# Recognition of a Geomonas STAS domain by a minibinder

A glutamine stood at the centre of the binding site on the target, a STAS domain-containing protein from Geomonas. Set among largely hydrophobic helical neighbours, it hydrogen-bonded to the backbone of a 92-residue minibinder, in both strand 4 and helix 3.

Target sequence: MLTDARCYLEGEWTMDHVKARSLQLRNHPLFTLPCDGEKAASRLVINVEGVTTIDAAGCQLLTVWLSCLEFFGVNPALENPPEALLEAARRMGFDYTLEQYLGDK

Starting binder sequence: GLDLEKIKAALKKLADEFPDIDVTVDGDARIVEDNGRQYALVNLTFRTKRGEKTFPFAFFSDSAEIDKVFSNGGDEVSKEALELFKARLINV

Co-folded model of the target and the binder:
């Protein structure tokens, strides 16, 4: 039985906070499970509405985390991206990578 | 500004940390400025038995030593991103 998982990312995703954000992402249960078995059909909805500030450091962490989840069989989807996040991603060259995880355009 | 050849040299040593995968720099690196801070945007392609995936990586340091590129001063973002990737690969 597949179930949708949800998580909420909030606050500043910037150089000064990158260590704390990395620890948060690394410890997510769907990121730590082995690749084979039941997580291959999992879906993770990631609500980013609460992200107030993001720079290239935050974009890199999110991009790597999302790409690893997908590469190992989790189906991640970003939900409710703030315009500031979308604008920063475009300005810094992460837009094409992040756009693949956005819901219906 | 940042020295892309030093960054490329450090990235050649990155493969030593990934014994079961191949890591290559894909395409040209470029310098980006944001809020007065420069970084080098480099596409890295990781090839494993499960497939390959290309990631954009931002480097805020141009040391030829890989530990210094990833952890020197305000460059912990590249180290943290690499550690996320390494943590996932080791769990496979």
């Amino acid at each position: 039985m597949l179930t949708d998982a949800r998580c909420y990312l909030e606050g500043e995703w910037t150089m000064d906070h990158v260590k704390a954000r990395s620890l948060q992402l690394r410890n997510h249960p769907l990121f730590t499970l082995p690749c084979d078995g039941e997580k291959a059909a999992s879906r993770l909805v990631i609500n980013v509405e609460g992200v107030t500030t993001i720079d290239a450091a935050g974009c890199q962490l999110l991009t790597v985390w999302l790409s690893c989840l997908e590469f190992f069989g989790v189906n991640p989807a970003l939900e409710n991206p703030p315009e500031a996040l979308l604008e920063a991603a475009r300005r810094m060259g992460f837009d094409y990578t992040l756009e693949q995880y956005l819901g219906d355009k | 500004g940042l020295d892309l050849e030093k960054i490329k040299a450090a990235l050649k040593k990155l493969a030593d940390e990934f014994p079961d995968i191949d890591v290559t720099v894909d395409g040209d690196a470029r310098i980006v400025e944001d809020n007065g801070r420069q970084y080098a945007l480099v596409n890295l392609t990781f090839r494993t038995k499960r497939g390959e995936k290309t990631f954009p990586f931002a480097f805020f340091s141009d040391s030829a030593e890989i530990d210094k590129v990833f952890s020197n001063g305000g460059d912990e973002v590249s180290k943290e991103a690499l550690e996320l990737f390494k943590a996932r690969l080791i769990n496979v």

All structures and binding effects described here, however reasonable, were computed rather than measured. Each mutant was compared with the parent sequence, the best design up to that point. Replaced residues always belonged to the binder, and their contact partners to the target.

## 1. Thr48 to Tyr, Phe57 to Gln, Ala81 to Met

This mutant was predicted to bind worse and was discarded. It could not be placed reliably on the target, leaving its contacts unknown. In the parent sequence, Ala81 of helix 3 lay against Gln60 and Val64, where methionine may have lacked room.

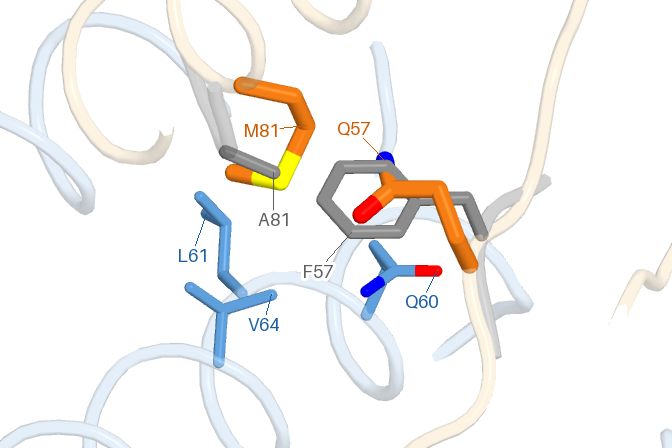
Ala81 to Met and Phe57 to Gln near target Gln60 and Val64, with old side chains gray, new ones orange and target residues blue. The close-ups each come from a single predicted structure, whose polar contacts are dashed; the discussion ignores those that don't recur across predictions.

## 2. Phe18 to Tyr, Val77 to Ile, Glu80 to Leu

The modelled interaction was essentially unchanged, so the parent sequence stayed. In helix 3, Leu80 exchanged glutamate's hydrogen bond to Ser22 and salt bridge to Arg26 for packing against Arg26, Leu61 and Val64. Nonpolar contact may have compensated for the lost polar bonds.

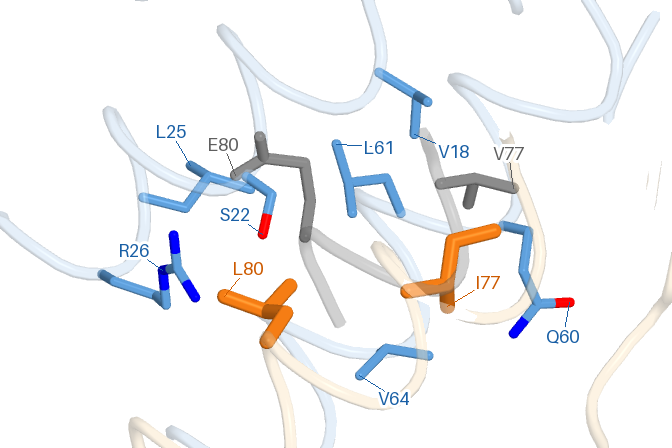
Glu80 to Leu and Val77 to Ile near target Arg26, Gln60 and Leu61, with the old binder overlaid on the new pose.

## 3. Val77 to Thr, Ala81 to Lys, Asn91 to Ser

Predicted binding was far worse, and no dependable complex emerged. Val77 had rested against Met15, Val18, Ala57 and Gln60, with Ala81 a helical turn away. Burying a hydroxyl and a charge on this mostly nonpolar surface was plausibly costly.

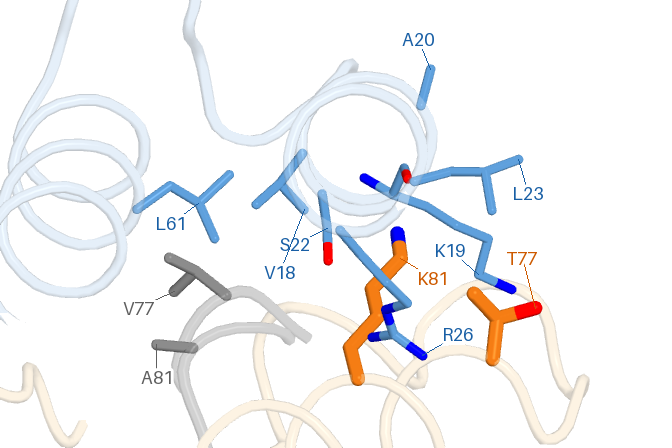
Val77 to Thr and Ala81 to Lys, overlaid on the earlier pose, near target Val18, Ser22 and Leu61.

## 4. Pro56 to Leu, Val77 to Gly, Ser78 to Pro

The modelled interaction got stronger, and this mutant became the parent sequence. Leu56 retained contact with Phe94, Gly77 kept the backbone hydrogen bond to Gln60, and Pro78 settled against that glutamine, which serine had only grazed. Proline generally suits the start of a helix better than a strand, so its relocation may have helped.

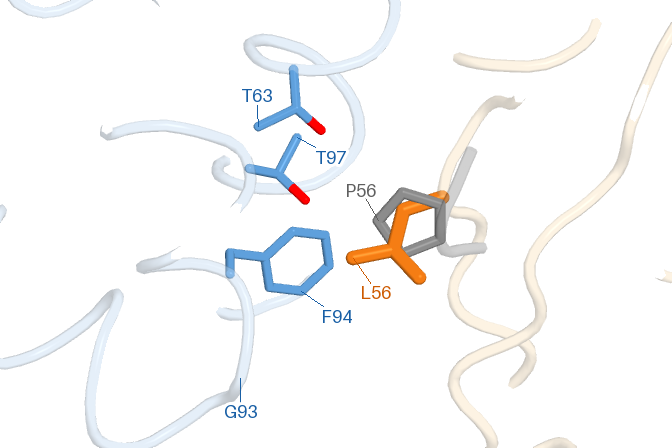
Pro56 to Leu near target Thr63 and Phe94.

## 5. Lys53 to Arg, Asp67 to Glu, Ala87 to Ser

This mutant was predicted to bind better, and all three replacements were carried forward. On strand 4, Arg53 preserved lysine's salt bridge to Glu70 and contact with Phe71, while its packing shifted from Ser67 to Glu70. The broad guanidinium group may have fitted better, though its effect was not isolated. The other replacements made little or no contact.

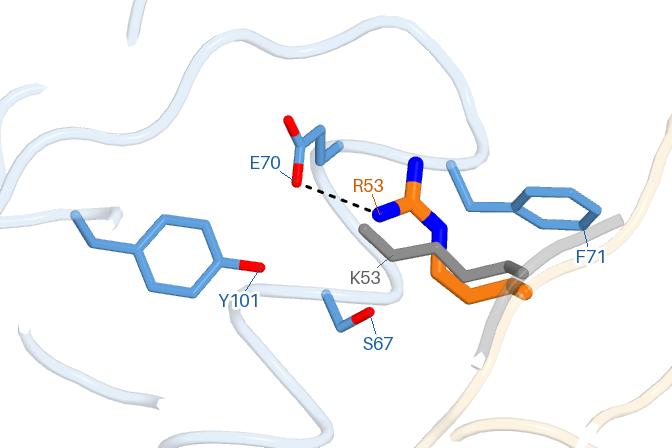
Lys53 to Arg near target Ser67, Glu70 and Phe71.

## 6. Phe60 to Asp, Glu80 to Gln, Ala81 to Ser

These replacements weakened the modelled interaction. The loop residue Asp60 lost phenylalanine's packing against Ala56, and neutral Gln80 kept the hydrogen bond to Ser22 but gave up the salt bridge to Arg26. A new hydrogen bond from Ser81 to Gln60 apparently did not compensate.

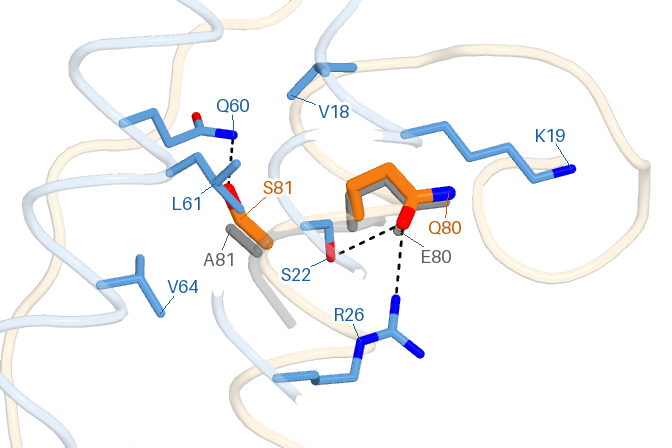
Glu80 to Gln and Ala81 to Ser near target Ser22, Arg26 and Gln60.

## 7. Phe60 to Leu, Asp75 to Ser, Gly77 to Ile, Ser87 to Asn

The mutant was predicted to bind much worse. Ile77 added packing against Met15, Ala57 and Gln60, but Ser75 lost Met15, and binder Leu41 and Ala58 parted from target Phe94. Bulk at position 77 may have disturbed the seating of the sheet in this background.

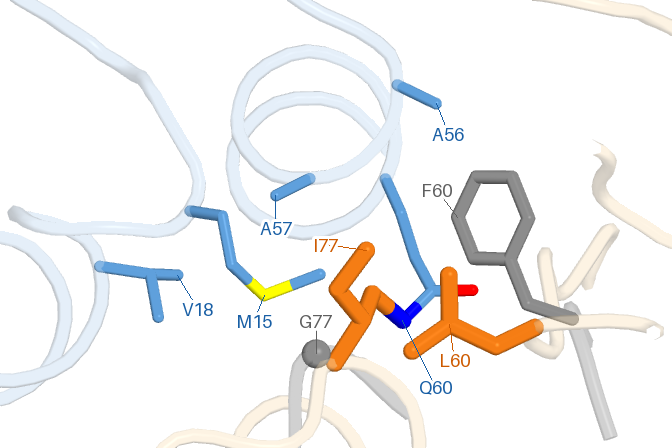
Gly77 to Ile and Phe60 to Leu near target Met15, Ala57 and Gln60.

## 8. Phe55 to Ile, Phe60 to Arg, Val92 to Tyr

Here the modelled interaction got far weaker. Phe55 of strand 4 had spanned Val64, Ser67 and Cys68, whereas the smaller isoleucine missed Cys68. Arg60 found no stable partner. These losses probably outweighed the added contact of Tyr92 with Cys35.

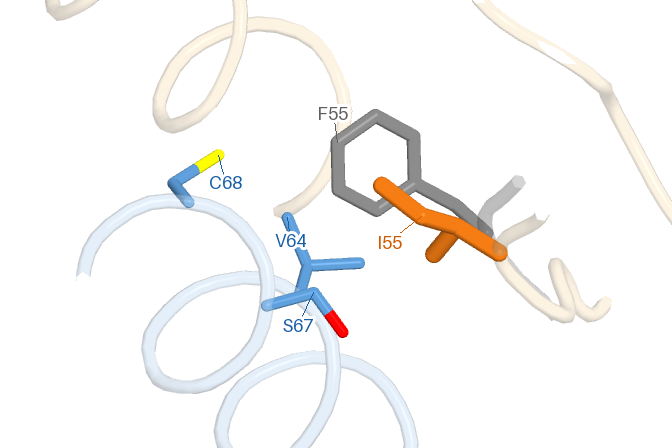
Phe55 to Ile near target Val64, Ser67 and Cys68.

## 9. Glu33 to Arg, Asp34 to Ala, Phe57 to Arg

Much worse binding was predicted, with no trustworthy placement on the target. Alanine removed the strand 2 carboxylate that had paired with Arg91. The added arginines may also have repelled that residue or unsettled the binder's sheet.

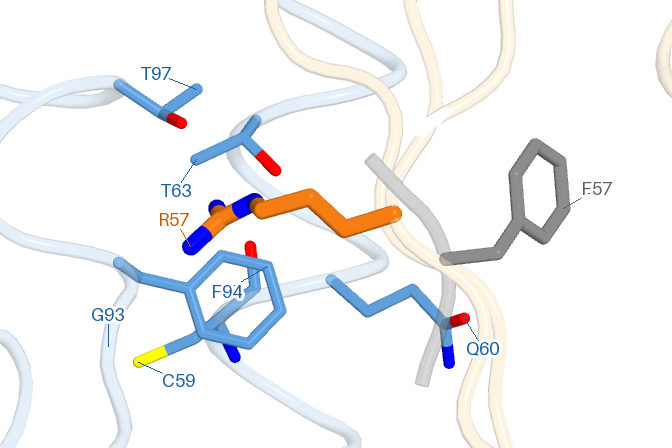
Phe57 to Arg, overlaid on the earlier pose, near target Gln60, Thr63 and Phe94.

## 10. Ser63 to Ile, Glu80 to Gln, Ala81 to Ser

The modelled interaction got weaker. Gln80 hydrogen-bonded to Arg26 in place of the salt bridge, Ser81 bonded to Gln60, and Ile63 stayed off the interface. The pair shared with mutant 6 was the likely cause, although its members were not separated.

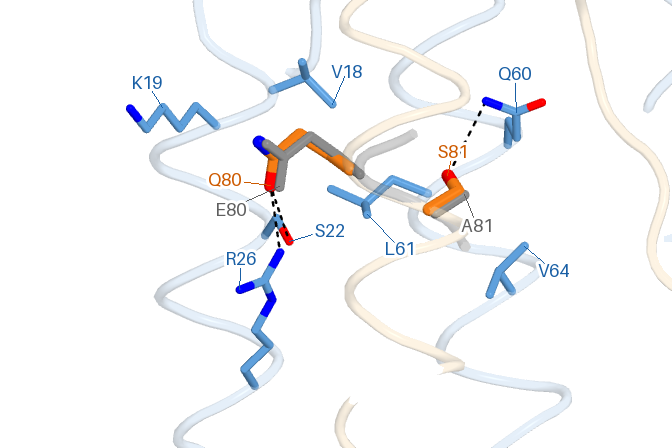
Glu80 to Gln and Ala81 to Ser near target Arg26, Gln60 and Val64.

## 11. Arg30 to Tyr, Arg37 to Val, Asp75 to Trp

This combination was predicted to bind far worse. Both arginines had only brushed the target, while the loop residue Asp75 had leaned on Met15. Tryptophan may have crowded that spot, but the complex was too uncertain to show a cause.

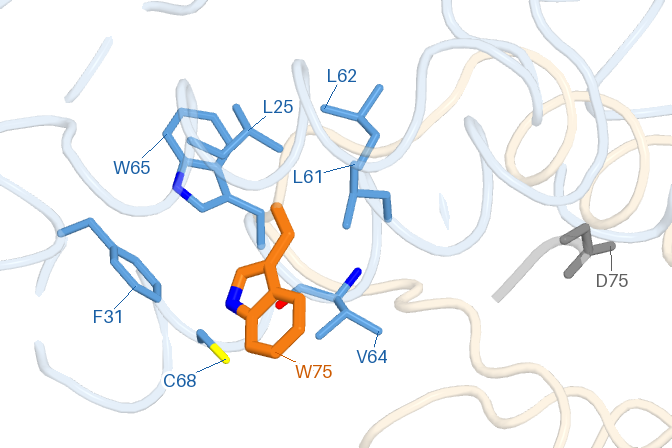
Asp75 to Trp, overlaid on the earlier pose, with target Leu61, Val64 and Trp65.

## 12. Asn72 to Asp, Lys86 to Leu, Ile90 to Lys, Val92 to Gln

A stronger modelled interaction made this mutant the parent sequence. Terminal Gln92 lay against Phe72, as valine had, and binder Leu89 gained contact with the same ring. The other replacements had no lasting partners, so the contacts explained little of the gain.

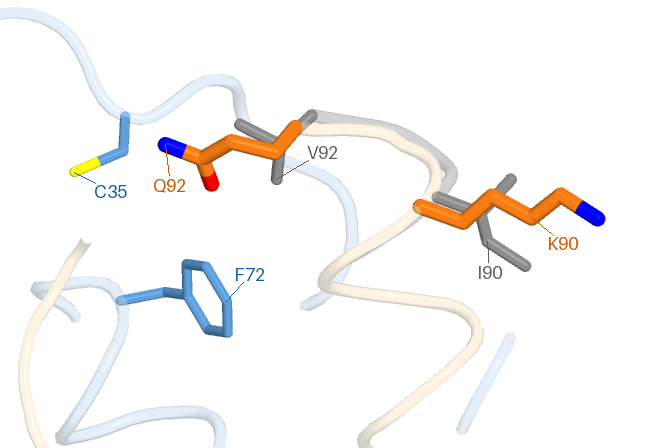
Val92 to Gln and Ile90 to Lys, with target Cys35 and Phe72.

## 13. Leu41 to Thr, Thr54 to Ser, Leu56 to Ser, Arg88 to Met

Predicted binding became much worse. Both leucines had covered Phe94 from the sheet, and their small polar successors did not. Met88 still packed against Phe31 and Phe72 but could not reproduce arginine's hydrogen bonds to the backbone of Phe31 and Leu33. Either loss could have mattered.

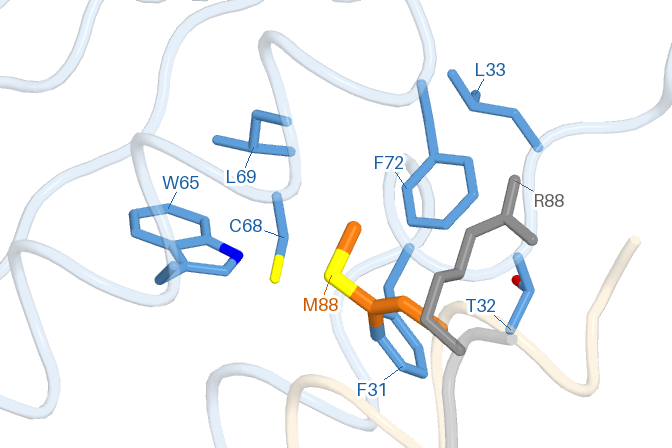
Arg88 to Met near target Phe31, Leu33 and Phe72.

## 14. Phe60 to Leu, Pro78 to Ser, Glu80 to Ile

This mutant was predicted to bind about as well as the parent sequence and was not adopted. Ile80 kept packing against Val18 and Lys19 without glutamate's polar bonds, perhaps offset by a hydrogen bond from Ser78 to Gln60. Tolerance of Leu60 suggested that it alone did not explain mutant 7.

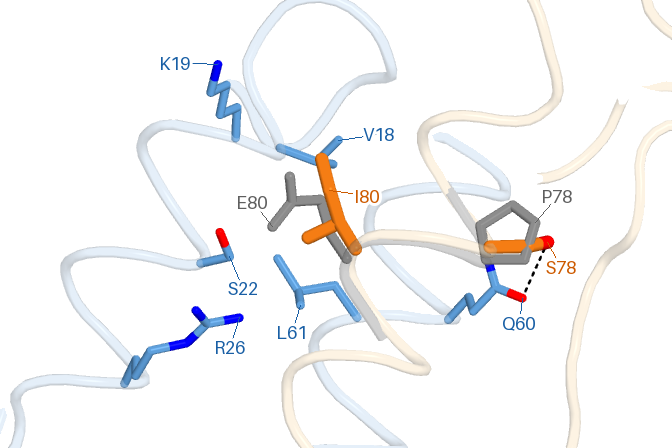
Glu80 to Ile and Pro78 to Ser near target Val18, Lys19 and Gln60.

## 15. Glu76 to Leu, Pro78 to Gln, Phe85 to Ile

The modelled interaction held roughly steady, and the parent sequence remained. In helix 3, Ile85 kept Cys68 but traded the rings of Phe71 and Phe72 for Val64, possibly an even hydrophobic exchange. Gln78 scarcely reached Gln60, while the backbone of Leu76 hydrogen-bonded to it.

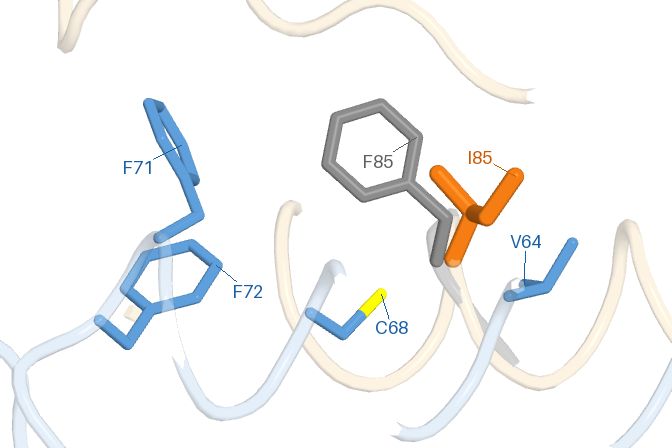
Phe85 to Ile near target Val64, Cys68, Phe71 and Phe72.

## 16. Gly51 to Asn, Arg53 to Lys, Ala58 to Lys, Arg88 to Val

A far weaker modelled interaction followed, and the binder shifted on the target. Lys58 lost alanine's backbone bond to Gln60 and packing against Phe94, Lys53 did not pair with Glu70, and Val88 offered no hydrogen bonds to the target backbone. A new bond from Asn51 to the backbone of Phe71 seemed insufficient recompense.

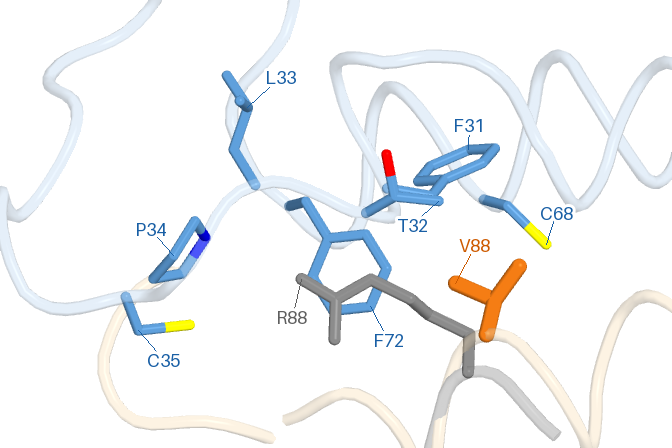
Arg88 to Val near target Phe31, Leu33 and Phe72.

## 17. Asp34 to Trp, Arg37 to Ile, Gly77 to His

The mutant was predicted to bind far worse. Trp34 spread over Ala88, Arg91 and Met92 but forfeited the salt bridge, and binder Leu41 left target Gly93 and Phe94. His77 kept the backbone bond to Gln60, though either large ring may have displaced the sheet.

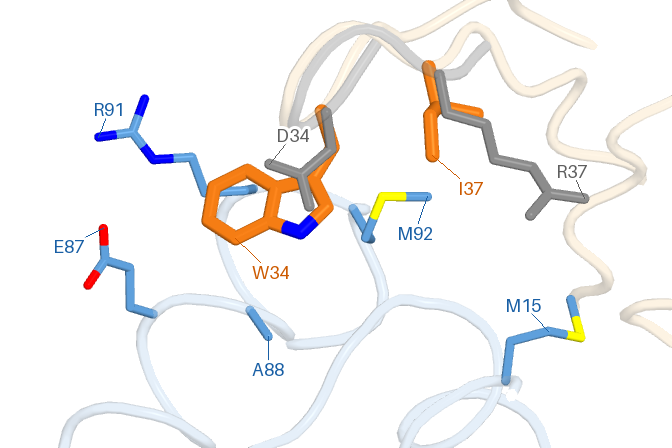
Asp34 to Trp and Arg37 to Ile near target Met15, Arg91 and Met92.

## 18. Asp75 to Val, Glu80 to Asn, Ser87 to Gln

The modelled interaction got weaker. The shorter Asn80 merely skimmed Val18, Lys19, Ser22 and Arg26, providing neither glutamate's polar bonds nor the packing of leucine or isoleucine. This was the likeliest cause, since the other positions had been marginal.

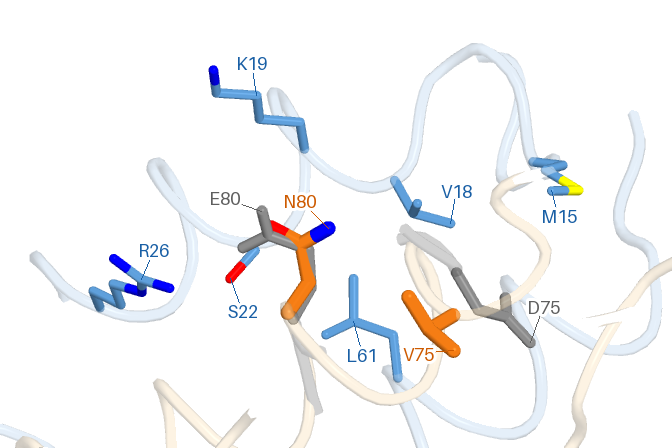
Glu80 to Asn and Asp75 to Val near target Met15, Ser22 and Arg26.

## What the target asked of a binder

The best design was mutant 12, which also carried the replacements of mutants 4 and 5. It was predicted to bind far better than the starting binder, through a confidently modelled interface.

Final binder sequence: GLDLEKIKAALKKLADEFPDIDVTVDGDARIVEDNGRQYALVNLTFRTKRGERTFLFAFFSDSAEIEKVFSDGGDEGPKEALELFLSRLKNQ

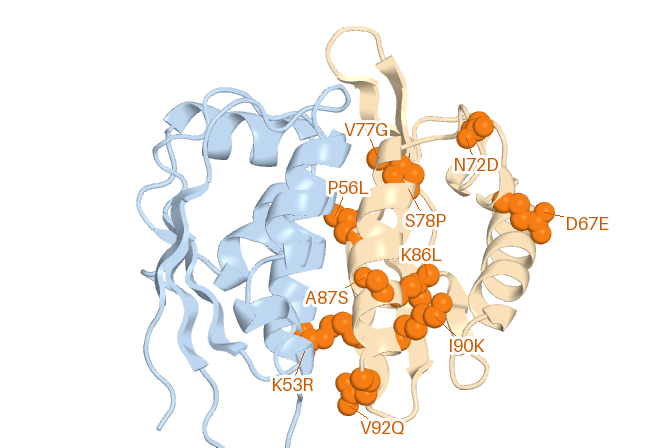
The final complex, with the target pale blue, the binder pale orange and side chains that differ from the start as orange spheres.

Because replacements came in groups, preferences at single positions remained inferences. At the centre, the predictions favored small binder residues around target Gln60: Ala58 and Gly77 bonding through their backbones, and Ala81 packing closely. On either side they favored hydrophobic cover, with binder Leu41 and Leu56 on Phe94, Phe55 across Val64 and Cys68, Leu84 against Leu25, Phe31 and Trp65, and phenylalanine or isoleucine at position 85.

At the rim, the favored design paired binder Asp34 with Arg91, Arg53 with Glu70, and Arg88 with the backbone of Phe31 and Leu33. Binder position 80 accepted glutamate or a sizeable aliphatic group, so its salt bridge appeared dispensable. The predictions disfavored mutants that enlarged Ala58 or Ala81, put bulk back at Gly77, placed an amide at position 80, made Phe57 or Phe60 polar, removed Asp34 or Arg88, or uncovered the target's Phe94.